An arginine and a neighboring tyrosine mark the exposed strand that forms the binding site on this target, an ABC-type transport auxiliary lipoprotein component domain-containing protein from Gammaproteobacteria.

Target sequence: MVKLTTSLLALCCFMLASCAAQPPTYYFDLTSQTVAGNQHIRDDVSLGVGPITLPQLLDRPGIVSRHSETGVKVASYHVWAGELESTFTRVLADNIATDLQHQTVWASPWDNRFRPEYQIRVFVDRFSGELDGDVQLRLSWTLLGDYGQKAISTHRYNAVVVSDGSYQGYVDALNTLLTEFARQVSKTLTRELPPA

Starting minibinder: GKEEGEKTLKELREFKKEVKEAVKEAAEEGLEITNMTVNVIFYLLNGERATYQLTYRGFPVPEAKLQRSLDSFFKMAEDGLKEIIAAEAAS

Co-folded model of the target and the binder:
Amino acid sequence: MVKLTTSLLALCCFMLASCAAQPPTYYFDLTSQTVAGNQHIRDDVSLGVGPITLPQLLDRPGIVSRHSETGVKVASYHVWAGELESTFTRVLADNIATDLQHQTVWASPWDNRFRPEYQIRVFVDRFSGELDGDVQLRLSWTLLGDYGQKAISTHRYNAVVVSDGSYQGYVDALNTLLTEFARQVSKTLTRELPPA
Amino acid sequence: GKEEGEKTLKELREFKKEVKEAVKEAAEEGLEITNMTVNVIFYLLNGERATYQLTYRGFPVPEAKLQRSLDSFFKMAEDGLKEIIAAEAAS
């Protein structure tokens, strides 16, 4: 009886000790992945990107994916390295600067005394999708002139990138969405700003 | 107008058919599509633009998955166009 009791206690201790492992947390970032374009605007133009409004659903560290129009999954071990809204804004500004080969594209917020002459205001309805399916960017954006006081034009943008089912593939799709949107903004700027 | 909107809707549906047939033909020939971009732009009477863009950088995405994404994409574009037509008719 004592030997059986000792053996059972040792087995219980061994089983409890085996549940200590935790998976690593993976951190992801969005990056500027565009290349210099052939399009240019006047050197004396100052551009600003922002404010950017993202859905509140995305205001969290865990990467959000969808499995239906109303169903989402928030990842526990796949997270953004920084704040998504500020990262989105900075990467968009960097992409436009690279596309246009333009030195100064400011990311909001900026000092009221040094406001950009032209501003790109964005309201994002969707920046998410299925891990193994369609990843979407749905937004409207406004080109503003006169230091933000005059609306020049308003645009709707809906884009899809197909994802391969991994979190790396999903983040790559989100990066591609941002890169392609920046190219569309750059083309619009070339068309709608006054020539040199 | 209503007549212009219906012509645009018909053109969108024909474009969808052409894109889907091109993808199918590539698959039947054993070709693998590595990159594809589909752009649809509607110019509204009030000066606004509605842009729809699908980007596929395929490795390895089966043809059937790409065809489903195209269906969803063109449905989104068609629904958007129908909203534009309805809004312009109401003004």

All structures and binding effects here are computational predictions, not measurements.

The 91-residue binder lays its second strand alongside the target's, making backbone hydrogen bonds to target Arg156, Asn158 and Val160, while its second helix adds side contacts. Throughout, residues numbered above 100 belong to the target and the rest to the binder. Each trial modifies the current lead, initially the starting design.

## Trial 1: position 53

Tyrosine goes in place of Gln53, a strand residue that hydrogen-bonds to target Tyr157. As a result, predicted affinity is lost. Tyrosine keeps the backbone pairing and reaches Ala159 and Glu180, but gives up the Tyr157 bond, which may be worth more.

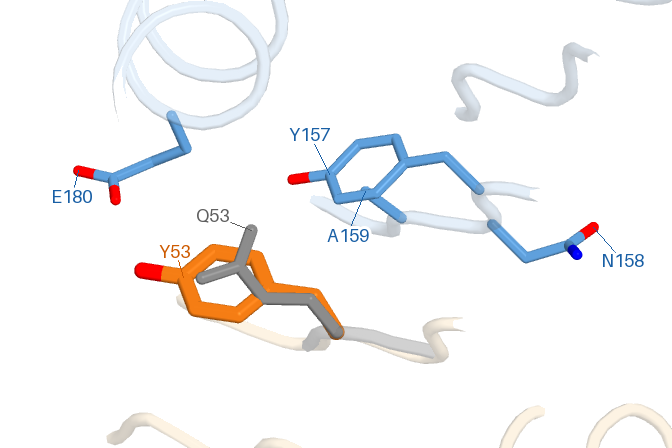
Tyrosine (orange) in place of Gln53 (gray), with target Tyr157, Ala159 and Glu180 (blue). Dashes in these pictures mark polar contacts in a single prediction; a bond that most other predictions lack is treated as absent in the text.

## Trial 2: positions 53 and 55

This trial puts proline in place of Gln53 and leucine in place of Thr55. Both original residues pair with the backbone of target Val160. The computed binding call is far weaker than for the current lead. The binder cannot be placed reliably, so its contacts are unknown. Proline, lacking the amide hydrogen needed for strand pairing, is a plausible cause but is not tested alone.

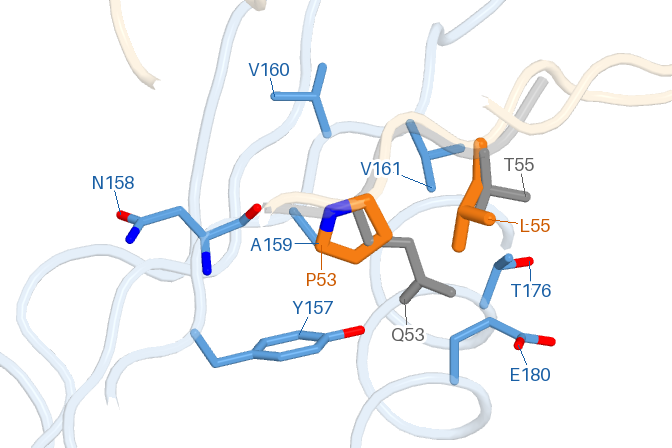
Proline in place of Gln53 and leucine in place of Thr55, with target Asn158, Val160 and Val161.

## Trial 3: position 55

Phenylalanine goes in place of Thr55, whose only contact is the backbone bond to Val160. This binder is predicted to outbind the current lead and takes over. The ring rests against target Val161 and Glu180, and backbone pairing extends to Val162. Covering the surface between the target's strand and helix probably steadies this end of the pairing.

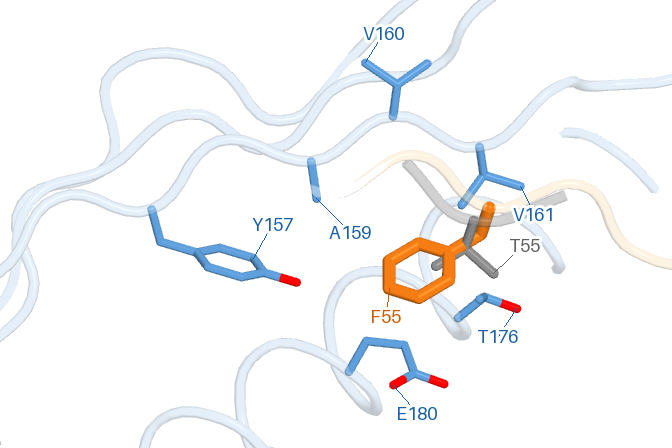
Phenylalanine in place of Thr55, with target Val160, Val161 and Glu180.

## Trial 4: positions 51 and 55

Isoleucine in place of Thr51, which lies against target Tyr157, comes with histidine in place of Phe55, which covers Val161 and Glu180. Modelled affinity falls as a result. Histidine keeps the same partners and isoleucine adds Gln184, while binder Arg49 loses a hydrogen bond to His155. A more polar ring may suit Val161 less well, though either substitution could be responsible.

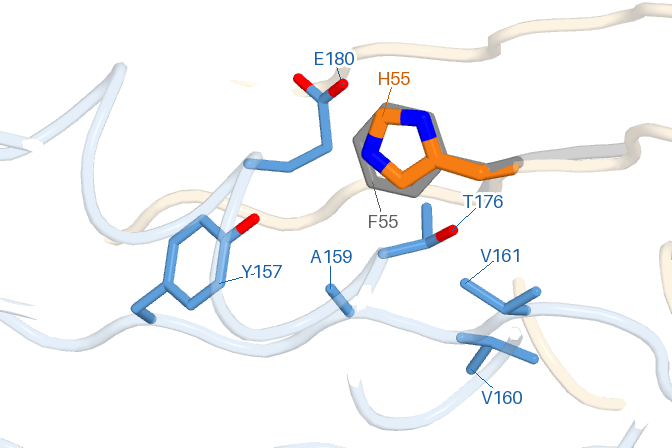
Histidine in place of Phe55, with target Val161 and Glu180.

## Trial 5: position 48

Glutamine goes in place of Glu48, which touches target Thr154 and hydrogen-bonds to its backbone. The computed call is unchanged, so the current lead stays. Glutamine keeps the contact without the bond, suggesting that this bond contributes little.

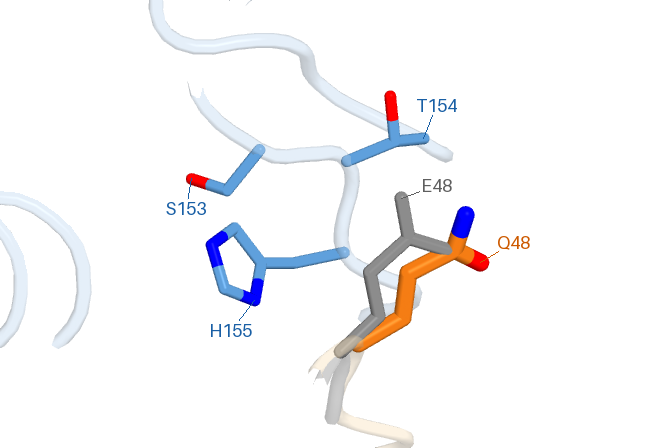
Glutamine in place of Glu48, with target Ser153, Thr154 and His155.

## Trial 6: position 48 again

Arginine in place of Glu48 reverses the charge beside Thr154. The variant is expected to match the current lead and is not kept. Arginine only grazes target Thr154 and His155, so this end of the strand appears tolerant.

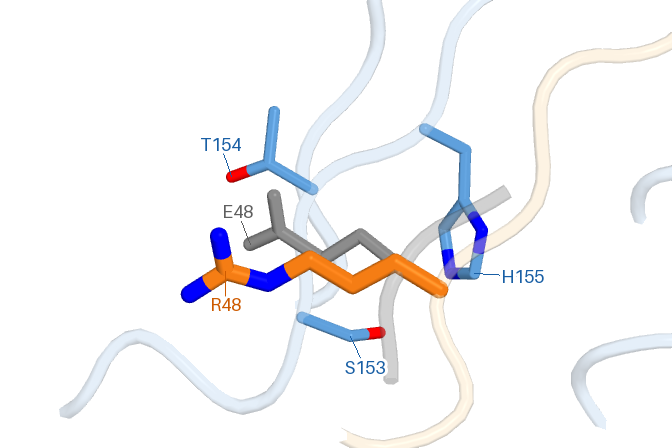
Arginine in place of Glu48, with target Thr154 and His155.

## Trial 7: position 52

Histidine goes in place of Tyr52, whose ring lies against target Asn158. The result is a large loss of predicted affinity. Histidine still touches Asn158 and even hydrogen-bonds to it, so the local contacts do not explain the drop. The larger tyrosine may support packing within the binder.

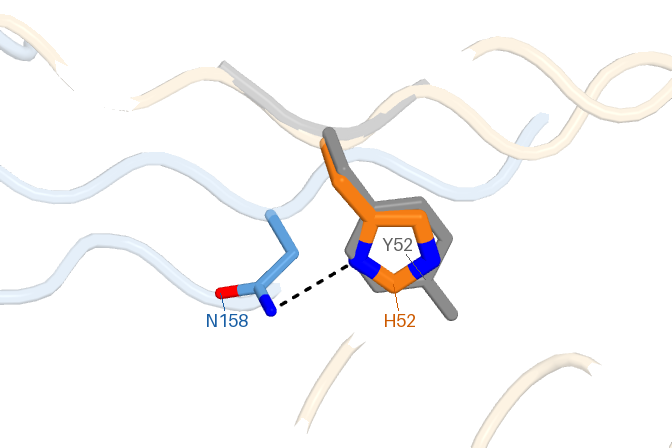
Histidine in place of Tyr52, with target Asn158.

## Trial 8: position 59

Histidine goes in place of Phe59, a loop residue that just brushes target Asp164. Computed binding is about the same, and phenylalanine stays. Histidine makes fuller contact with Asp164, apparently to little effect at this edge of the site.

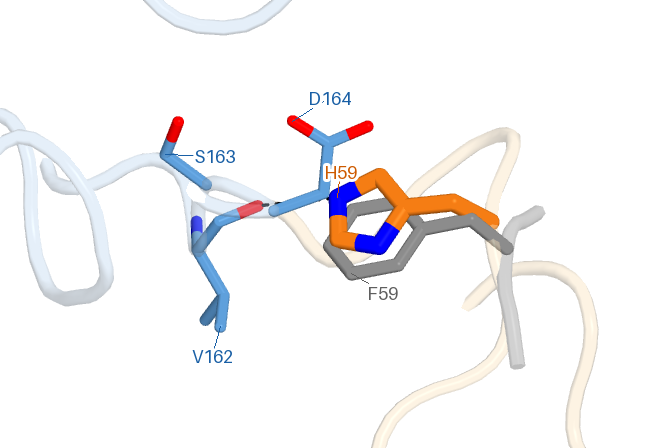
Histidine in place of Phe59, with target Val162, Ser163 and Asp164.

## Trial 9: positions 49 and 65

Glutamine in place of Arg49 accompanies threonine in place of Lys65. Arg49 sits against the like-charged target Arg191, while Lys65, on the helix, forms a salt bridge with Asp132 and bonds to the Ser163 backbone. The variant is predicted to match the current lead and is set aside. Gln49 hydrogen-bonds to Thr188 and Arg191, whereas Thr65 has no lasting partner. A gain and a loss may cancel, or both may be small.

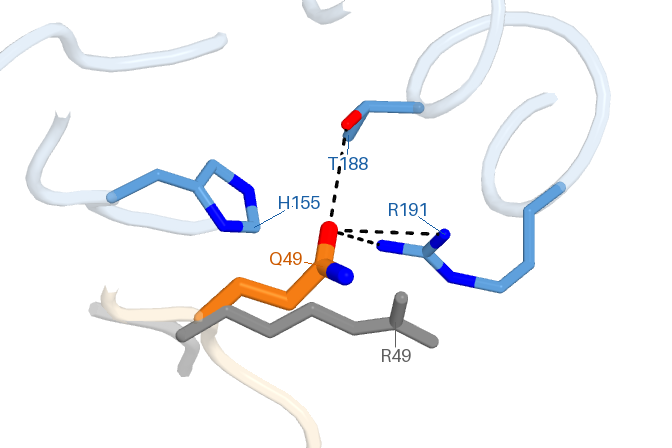
Glutamine in place of Arg49, with target Thr188 and Arg191.

## Trial 10: positions 49 and 73

Lysine goes in place of Arg49, beside Arg191, and leucine in place of Phe73, a helix residue that skims Val160. Predicted affinity is neither gained nor lost, and neither substitution is kept. Lysine hydrogen-bonds to target Gln184 and Thr188, but presumably still repels Arg191. Leu73 makes no consistent target contact.

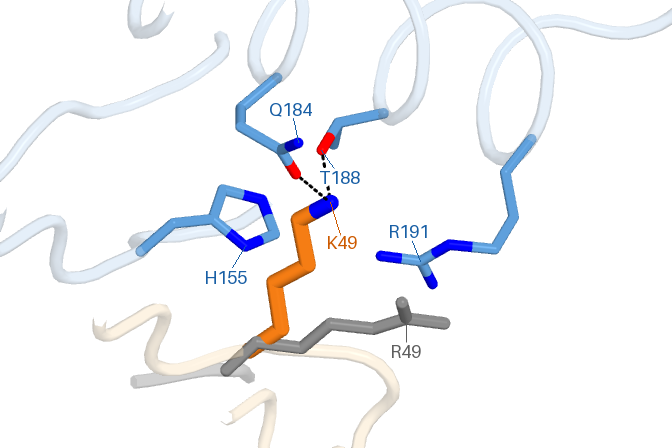
Lysine in place of Arg49, with target Gln184, Thr188 and Arg191.

## Trial 11: positions 49 and 54

Glutamate in place of Arg49 reverses the charge facing Arg191, and phenylalanine in place of Leu54 enlarges a residue that hardly reaches Val160. The computed call improves, and both substitutions enter the current lead. Glu49 forms a salt bridge with target Arg191 and a hydrogen bond with Thr188, while Phe54 covers Val160 and Val162. Charge pairing and nonpolar burial could each help, and this trial cannot separate them.

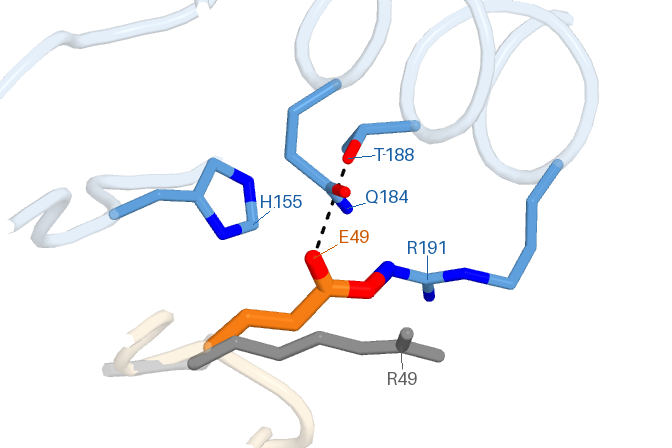
Glutamate in place of Arg49, with target Thr188 and Arg191.

## Trial 12: positions 59 and 69

Histidine in place of Phe59 returns, with valine in place of Ser69. In the current lead, Phe59 lies across target Val162, Ser163 and Asp164, and Ser69 hydrogen-bonds from the helix to Asp134. This binder is predicted to underperform. His59 loses steady contact, and Val69 touches Asp134 and Val162 without the bond. A nonpolar group beside aspartate may be costly, but Phe59 also has more to lose than in trial 8.

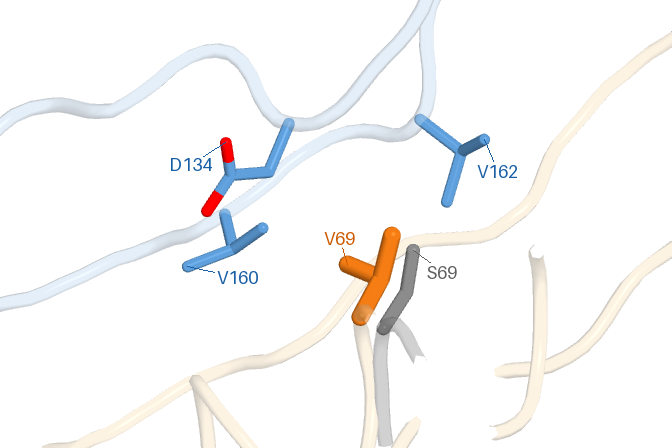
Valine in place of Ser69, with target Asp134 and Val162.

## Trial 13: position 50

Tryptophan goes in place of Ala50, which touches target Arg156. Modelled affinity rises as a result, making this the current lead. The partner remains Arg156, but the broad indole ring probably covers more of it than a methyl group can, and may attract its positive charge.

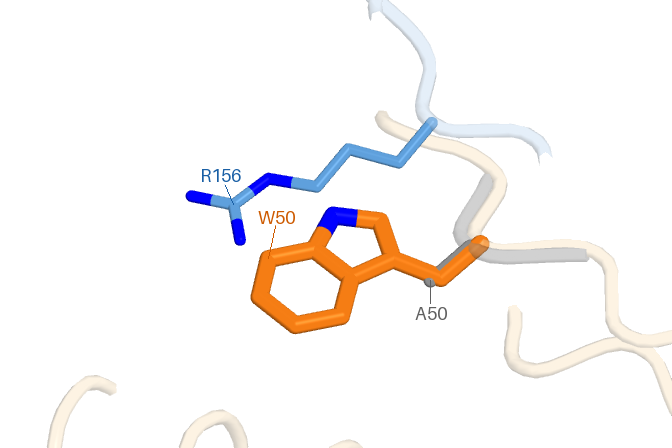
Tryptophan in place of Ala50, with target Arg156.

## Trial 14: positions 53 and 55 again

Histidine goes in place of Gln53, the hydrogen-bond partner of Tyr157, and arginine in place of Phe55, over Val161 and Glu180. The computed call is weaker. His53 touches Tyr157 without bonding to it, Arg55 keeps Val161 but does not pair with Glu180, and binder Arg57 loses its salt bridge to Glu180. Any of these losses could contribute.

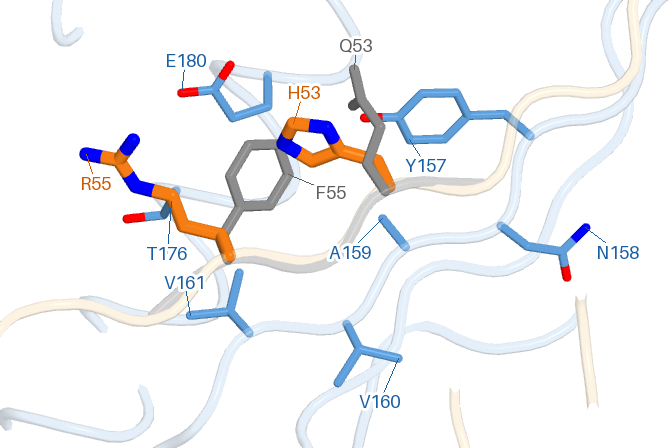
Histidine in place of Gln53 and arginine in place of Phe55, with target Tyr157, Val161 and Glu180.

## Trial 15: positions 54 and 55

Leucine goes in place of both Phe54 and Phe55, which together cover target Val160, Val161, Val162 and Glu180. The variant is expected to underperform the current lead. Leu54 scarcely reaches Val160. Leu55 keeps its side-chain partners but loses the backbone bond to Val162, and the Arg57 salt bridge disappears, suggesting a loosened strand end.

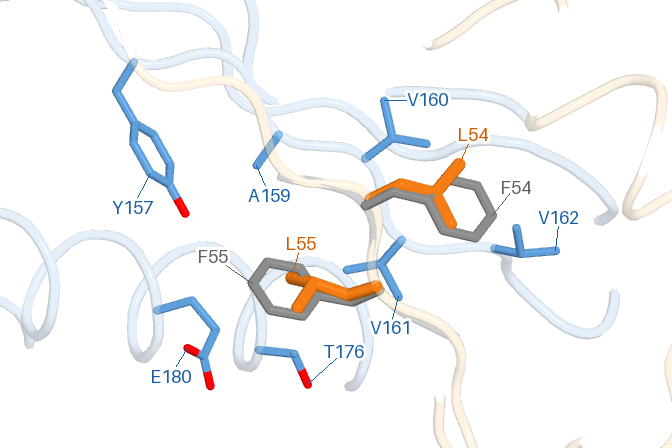
Leucine in place of Phe54 and Phe55, with target Val160, Val161, Val162 and Glu180.

## Trial 16: position 54

Leucine goes in place of Phe54 alone, over Val160 and Val162. Predicted affinity is essentially unchanged, and the current lead stays. Leucine retains contact with Val162, which seems sufficient. By inference, the loss in trial 15 involves position 55, and the gain in trial 11 owes more to Glu49.

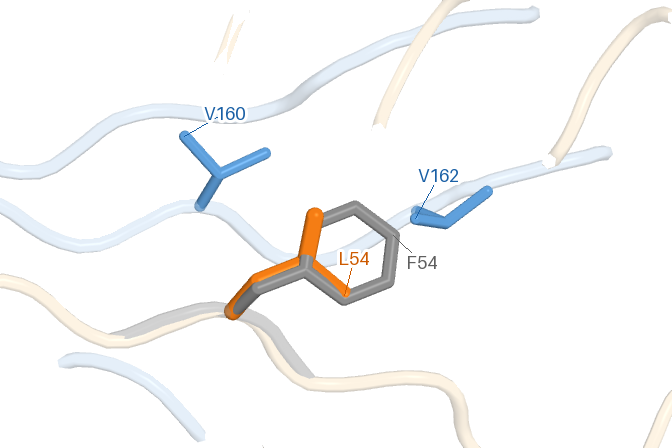
Leucine in place of Phe54, with target Val160 and Val162.

## What the predictions favor

The best design comes from trial 13. It carries Glu49, Trp50, Phe54 and Phe55, has a confidently modelled interface, and is predicted to bind far better than the start.

Final sequence: GKEEGEKTLKELREFKKEVKEAVKEAAEEGLEITNMTVNVIFYLLNGEEWTYQFFYRGFPVPEAKLQRSLDSFFKMAEDGLKEIIAAEAAS

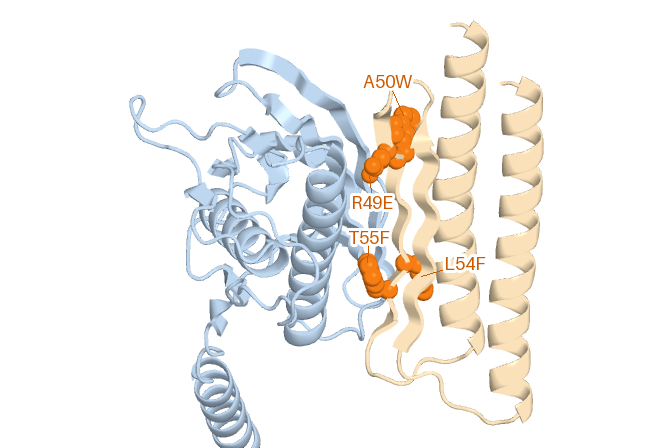
The final complex, with the target pale blue, the binder pale orange and the side chains that differ from the start as orange spheres.

The predictions favor a binder strand whose backbone pairs with the target from Arg156 through Val162. Along that binder strand, they prefer tryptophan at 50 against Arg156, tyrosine at 52 against Asn158, glutamine at 53 bonding to Tyr157, and phenylalanine at 55 over Val161 and Glu180. Glutamate at 49, facing Arg191, probably helps too. Position 48 is permissive, and 54 accepts either leucine or phenylalanine.

They disfavor histidine at 52 and tyrosine at 53. With less certainty, because these substitutions come in pairs, they also argue against proline within the strand, replacing Phe55 with a smaller or more polar side chain, and giving up the hydrogen bond from binder Ser69 to target Asp134.